# Substitutions in a minibinder against Mesorhizobium phosphatidylethanolamine-binding protein

The target is phosphatidylethanolamine-binding protein from Mesorhizobium.

Target sequence: MMFASPAFDNDAVVPRRYTCGGEDVSPPFKWQGAPEGTKSFALTCHDPDAPSGTFFHWAIFDIPSSQLQLAERLPRTETFADGTKQAVNDFGRIGYAGPCPPKGHGIHHYHFRLFALDVDHLDLDKADCRQVQVALQAHILAFTEIVGCFQR

Starting binder: NKYENLSEKDQDLRWLRIMAEGGSQFFILWAKIVKKDYKNDKEAQKSIKRFLKIWEKERKKRAKQ

Predicted starting complex, target first:
Amino acid sequence: MMFASPAFDNDAVVPRRYTCGGEDVSPPFKWQGAPEGTKSFALTCHDPDAPSGTFFHWAIFDIPSSQLQLAERLPRTETFADGTKQAVNDFGRIGYAGPCPPKGHGIHHYHFRLFALDVDHLDLDKADCRQVQVALQAHILAFTEIVGCFQR
Amino acid sequence: NKYENLSEKDQDLRWLRIMAEGGSQFFILWAKIVKKDYKNDKEAQKSIKRFLKIWEKERKKRAKQ
């Protein structure tokens, strides 16, 4: 399964546009080659380098198996017209929140993970990112990640 | 583009406000980091106190749900 961002390469710096230093909008993503039997996708973003331990910036899930991309600047809504859903992130708001590592803490690594799932829905409402992560574990057919880097 | 020119202090205060308004469980930890980083900045310290009140109100609201 191939997973990429039109906006930055794996292990590259996340453009300021998608961070607290800019507009704080979600990055774009594209994928292809999901396993046979894929019924939905989920995408998460977490920072394992945060002083709190793992910090979740985003979880978007119940993405229809016919959808092979996410545009940038997704609205901060719980449910999209196509059935796609977003969780509450560790900042306490729905949808994406960009990198904002404490100044002087060095480079943080932001893991954007795409999951191909064998169910069409996770049956979650008003979920946080950890609830999404737990719910998807038993349903993973494949996953791939891109790591973005950022520091202040 | 006003967001591209925010100082690191204003980025930190903006982010802390977002956490306060969201009732984030991580607010207290991040508030301590920001408070230490700007310990001699009276304006920043006043803002952090205001954000704490916002956060406490949001936590109480969520506890009633």

All structures and binding outcomes here are computational predictions, and none has been measured.

## The surface around target Pro51 and Phe55

The first mutant is Phe26Leu/Tyr38Gln. In binder helix 2, Phe26 rests against target Ser52, Phe55 and Asp90, while Tyr38 has no steady partner. The pair is predicted to destabilize the complex, and no reliable binding arrangement emerges. Losing the ring at 26 is a plausible cause, but the two effects cannot be separated.

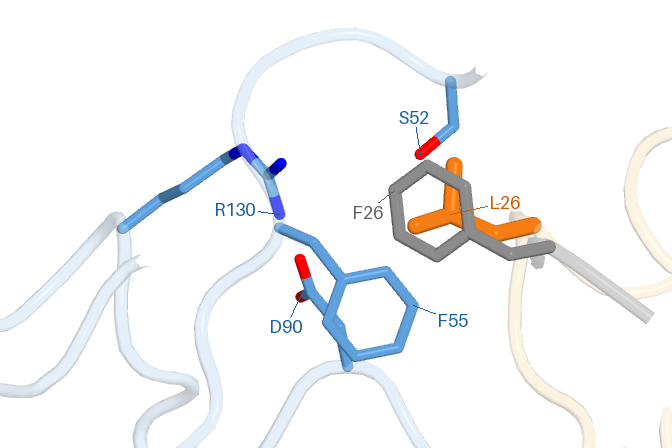
Phe26Leu near target Ser52, Phe55 and Asp90, with the old side chain gray, the new one orange and target residues blue. Each close-up shows one of several predicted models, with close polar atoms joined by dashes; only those that persist from model to model count as bonds in the text.

Phe26Tyr adds a hydroxyl to that same ring. It is predicted to be harmless but no improvement, so the starting design remains the incumbent, the best so far. Tyrosine keeps all three contacts and hydrogen-bonds to target Arg130, a bond that may only repay the cost of displacing water.

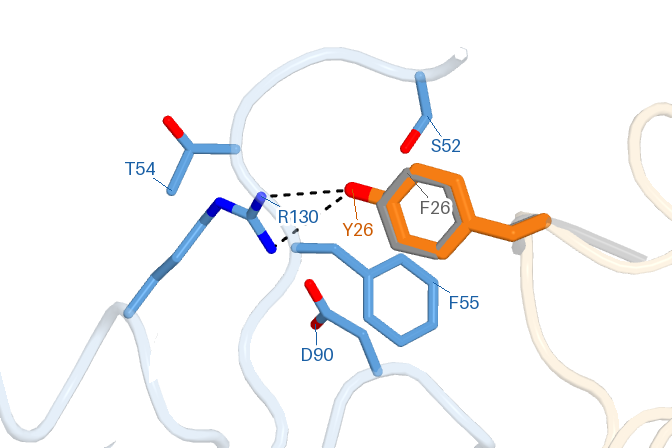
Phe26Tyr with target Ser52, Phe55, Asp90 and Arg130.

Ile33Trp enlarges a helix 2 residue that touches target Pro51 and Pro102. This is predicted to be harmful. The binder can no longer be placed confidently, perhaps because a rigid indole is too bulky beside the prolines.

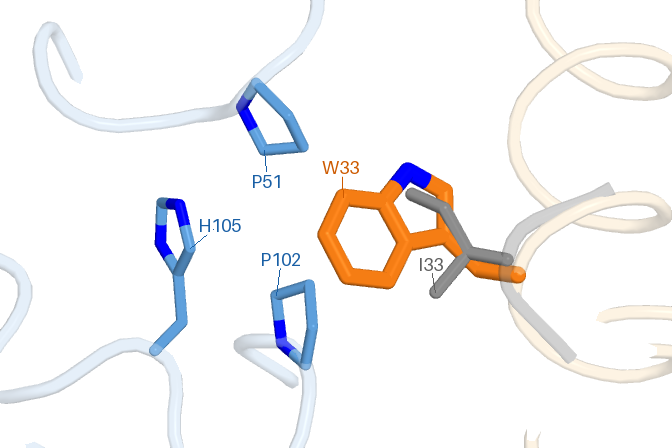
Ile33Trp beside target Pro51, Pro102 and His105.

## The loops around target Cys20, Phe91 and Pro102

Gln11Ile changes a helix 1 residue that lies against target Cys20 and Gly21 and hydrogen-bonds to Arg152. It is predicted to stabilize the complex greatly and becomes the incumbent. Ile11 packs against target Cys20 and Arg152, while binder Tyr3 gains contact with target Glu23 and binder Glu8 forms a salt bridge to Arg152. Nonpolar packing here seems worth more than the lost hydrogen bond.

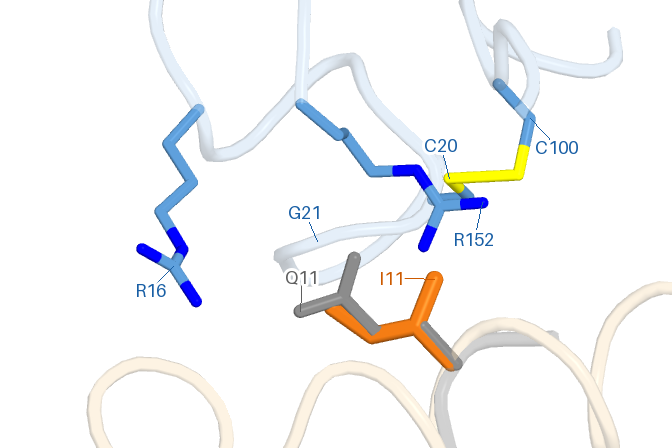
Gln11Ile among target Cys20, Gly21 and Arg152.

Ile33Met puts a flexible chain in place of the isoleucine on target Pro51 and Pro102. The prediction is essentially unchanged, and the incumbent stays. Methionine reaches both prolines, suggesting that this site accepts medium-sized hydrophobic residues.

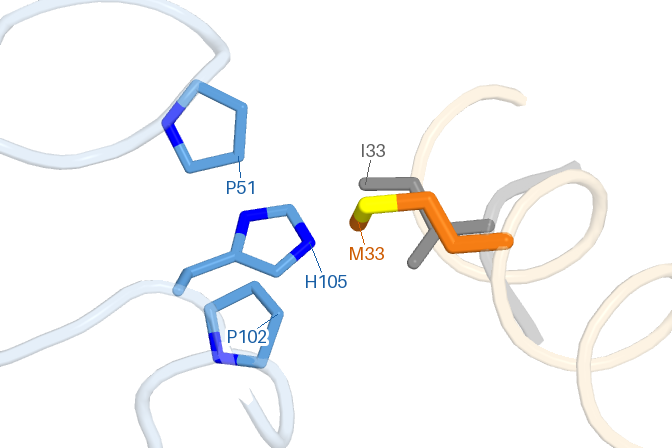
Ile33Met beside target Pro51, Pro102 and His105.

Leu6Met/Met19Trp alters a binder loop residue with no steady contact and a helix 1 methionine that touches target Phe55 and Phe91. The mutant is predicted to be very harmful. Met6 only grazes target Arg16, and Trp19 still meets both phenylalanines, so the contacts do not explain the loss. Crowding by the indole is one possibility.

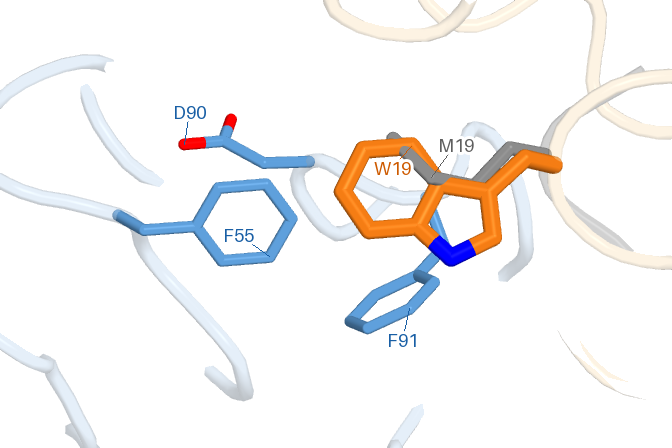
Met19Trp with target Phe55, Asp90 and Phe91.

Glu8Asp/Trp15Met shrinks two helix 1 residues. Glu8 touches target Lys103 and pairs with Arg152, while Trp15 lies on target Phe91 and Cys100. Together they are predicted to be helpful, and both carry forward. Asp8 forms salt bridges with both basic residues, and Met15 keeps the tryptophan's partners while adding target Cys20. Either charge pairing or a more adaptable hydrophobic fit could be responsible.

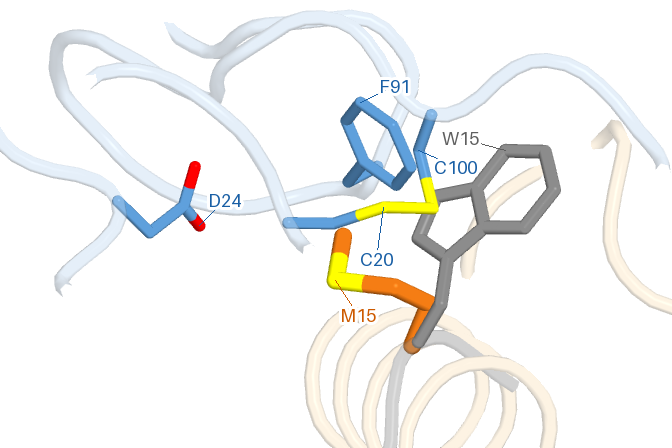
Trp15Met among target Cys20, Asp24, Phe91 and Cys100.

## Around target Lys103 and Arg152

In Leu6Asp/Ile11Leu, the outgoing leucine brushes target Arg16 and Gly21, and the isoleucine contacts target Cys20, Gly21 and Arg152. The combination is predicted to destabilize the complex. Asp6 finds no steady partner and Leu11 loses Cys20. Isoleucine's branching may fit better, although the new charge at 6 could also contribute.

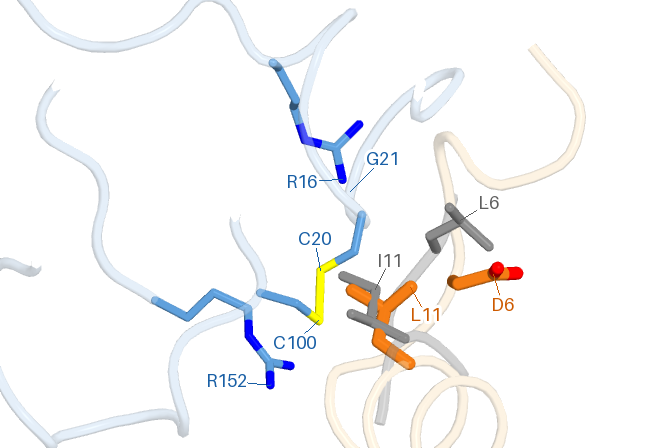
Ile11Leu and Leu6Asp near target Arg16, Cys20, Gly21 and Arg152.

Asp8Glu lengthens the acid that bridges target Lys103 and Arg152. The reversal is predicted to be harmless, and the incumbent keeps Asp8. Glutamate still touches Lys103 but forms a salt bridge only with Arg152. Since the second bridge appears dispensable, Trp15Met probably supplied most of the earlier paired gain.

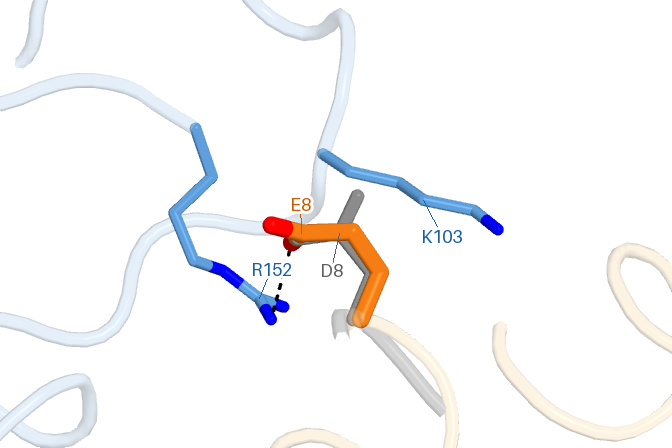
Asp8Glu with target Lys103 and Arg152.

Asp8Tyr/Trp30Pro replaces that same bridging acid along with a helix 2 tryptophan that covers target Pro51, Phe55 and Pro102. The predicted effect is harmful. The binder docks differently, with Tyr8 against target Thr54, Phe56 and Arg130, and Pro30 against target Phe143. Lost charge pairing, a helix distorted by proline, or both could explain the move.

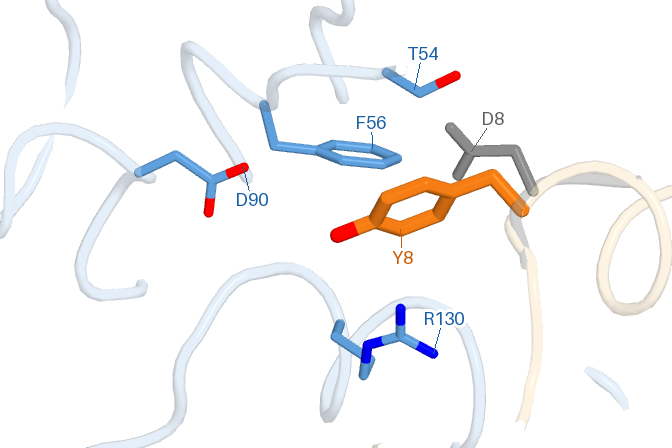
Asp8Tyr near target Thr54, Phe56 and Arg130, with the old binder laid onto the new pose.

## The face spanning target Cys20, Phe91 and Arg93

Met15Tyr/Met19Leu exchanges two helix 1 methionines, the first touching target Cys20, Phe91 and Cys100, the second target Phe55 and Phe91. This is predicted to destabilize the complex severely. Tyr15 keeps those partners and adds a hydrogen bond to target Asp24, and binder Arg62 bonds to the backbone of target Gly92, but Leu19 loses Phe55. Shorter reach at 19 or crowding at 15 may outweigh the added bonds.

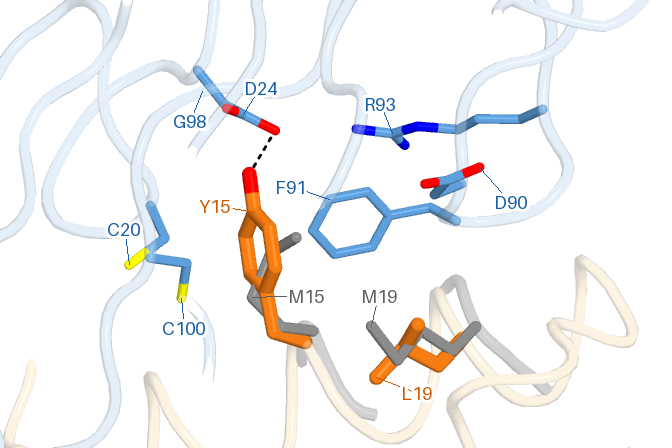
Met15Tyr and Met19Leu among target Cys20, Asp24, Phe91 and Cys100.

Next comes Arg14Lys/Trp30Val. In helix 1, Arg14 hydrogen-bonds to the backbone of target Cys20, while Trp30 sits on target Pro51, Phe55 and Pro102. The pair is predicted to be harmless, though it does not displace the incumbent. Neither new residue touches the target steadily, which suggests that the old contacts contribute less than their appearance implies.

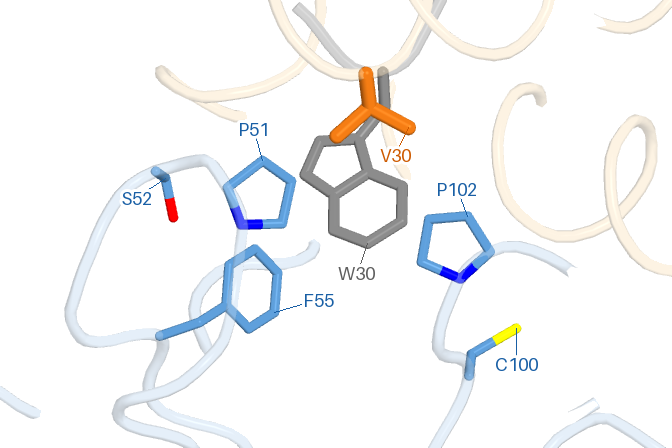
Trp30Val near target Pro51, Phe55 and Pro102.

Arg14Leu puts a hydrophobic residue in place of the arginine bonded to target Cys20. It is predicted to be harmful. Leucine has no steady contact, but neither does the tolerated lysine, so the missing bond is an insufficient explanation. Positive charge, or simply a polar side chain, may be what matters.

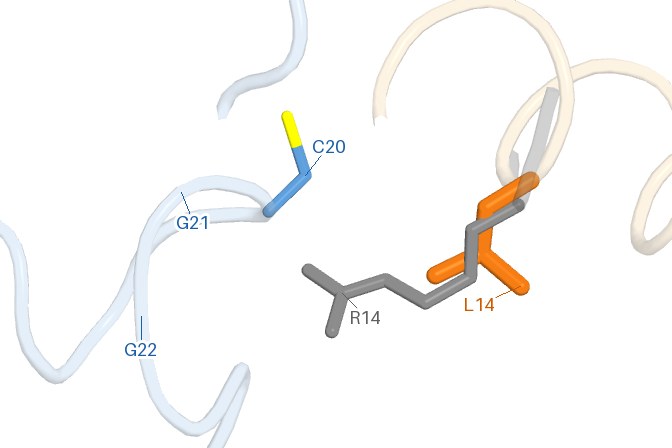
Arg14Leu beside target Cys20, Gly21 and Gly22.

Ile18Phe introduces a ring where helix 1 touches only target Arg93. Predicted to stabilize the complex, this mutant becomes the incumbent. Phe18 contacts target Arg76, Phe91, Arg93 and Ala97, with a backbone hydrogen bond to Arg93, which also gains a salt bridge from binder Glu21. The broad ring likely covers surface that isoleucine cannot reach, and aromatic faces generally pair well with arginine.

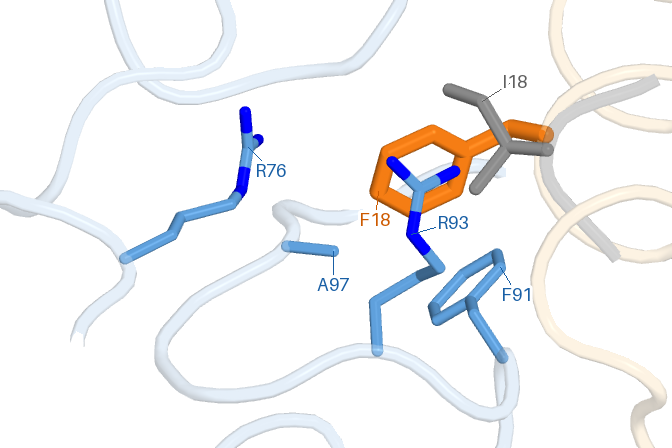
Ile18Phe among target Arg76, Phe91, Arg93 and Ala97.

## Beside target Arg152, Arg130 and Arg76

Asp12Glu adds one methylene to a helix 1 acid that forms a salt bridge with target Arg152. The substitution is predicted to be very harmful, and no dependable binding arrangement remains. Because the charge is unchanged, this site probably depends on the exact reach of the carboxylate, unlike binder position 8.

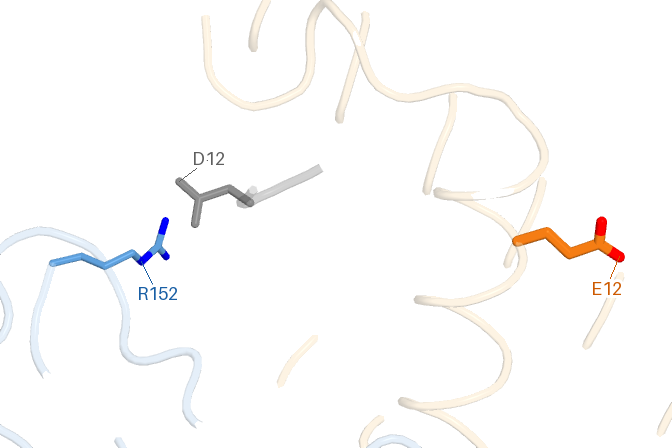
Asp12Glu beside target Arg152, with the mutant laid onto the earlier design's pose.

Leu6Met/Phe26Tyr changes the loop leucine that skims target Arg16 and Gly21 and the ring on target Ser52, Phe55 and Asp90. Predicted stability hardly moves, so neither is kept. Met6 lightly touches target Arg16 and Cys20, and Tyr26 adds its bond to target Arg130. Tolerance of Met6 here points toward Met19Trp as the problem in Leu6Met/Met19Trp, although the background differs.

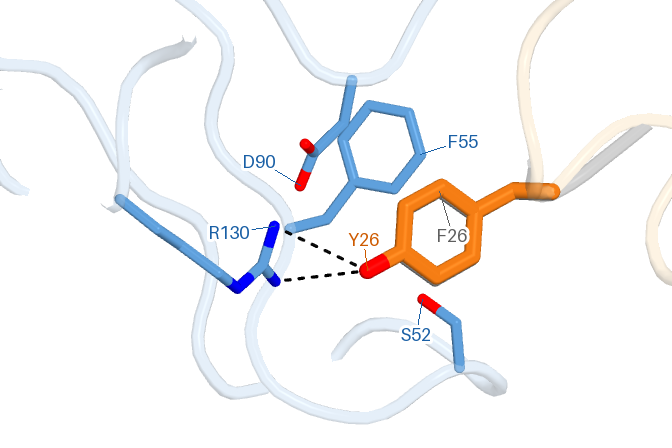
Phe26Tyr near target Ser52, Phe55, Asp90 and Arg130.

Phe26Tyr alone is then made on the incumbent, where phenylalanine has those same partners. It is again predicted to be harmless and is not adopted. The packing persists and the bond to target Arg130 returns, so the hydroxyl appears optional in both backgrounds.

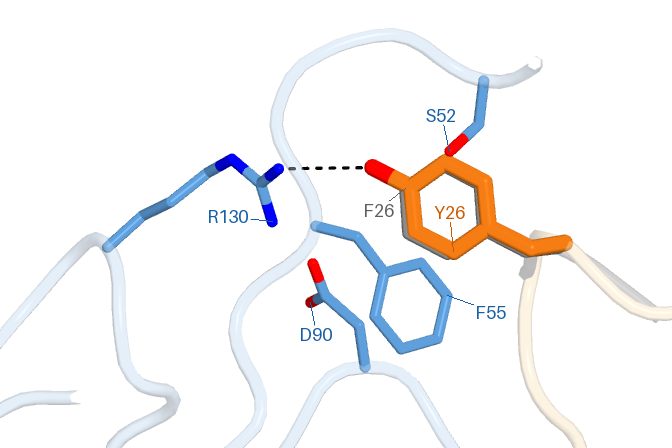
Phe26Tyr against target Ser52, Phe55, Asp90 and Arg130.

Phe18Ile/Ile33Met replaces the ring lying on target Arg76, Phe91, Arg93 and Ala97, plus an isoleucine now touching only target Pro51. The mutant is predicted to destabilize the complex. Ile18 retains just Phe91 and Arg93, Met33 reaches target Pro51 and Pro102, and binder Trp30 loses target Phe55. Since Ile33Met alone was neutral earlier, removing the ring is the likelier cause.

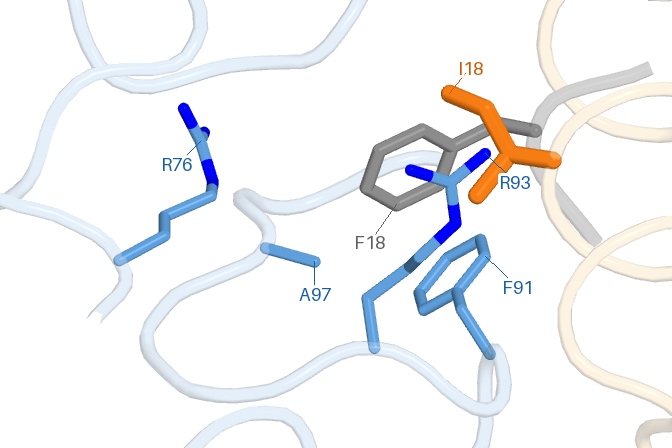
Phe18Ile among target Arg76, Phe91, Arg93 and Ala97.

## The whole interface

The best design carries Glu8Asp/Gln11Ile/Trp15Met/Ile18Phe. It is predicted to form a far more stable complex than the starting binder, with a confidently modelled interface.

Final binder: NKYENLSDKDIDLRMLRFMAEGGSQFFILWAKIVKKDYKNDKEAQKSIKRFLKIWEKERKKRAKQ

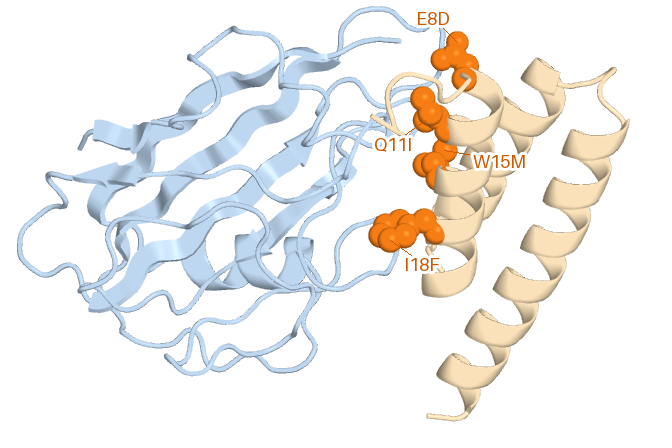
The final complex, with the target pale blue, the binder pale orange and side chains that differ from the start as orange spheres.

The predictions favor a hydrophobic stripe along binder helix 1: isoleucine at 11 against target Cys20 and Gly21, methionine at 15 against target Phe91 and Cys100, phenylalanine at 18 beside target Arg76 and Arg93, and methionine at 19 reaching target Phe55 and Phe91. They also favor acids facing target Arg152, specifically aspartate at binder position 12 and either acid at 8, along with arginine or lysine at 14.

On helix 2, they support phenylalanine or tyrosine at 26 and isoleucine or methionine at 33, while position 30 appears to tolerate valine. They argue against Asp12Glu, Arg14Leu and Ile33Trp. Replacing Met19, or introducing Leu11, Tyr15, Leu26 or Pro30 into the binder, also looks risky, although that evidence comes only from paired substitutions.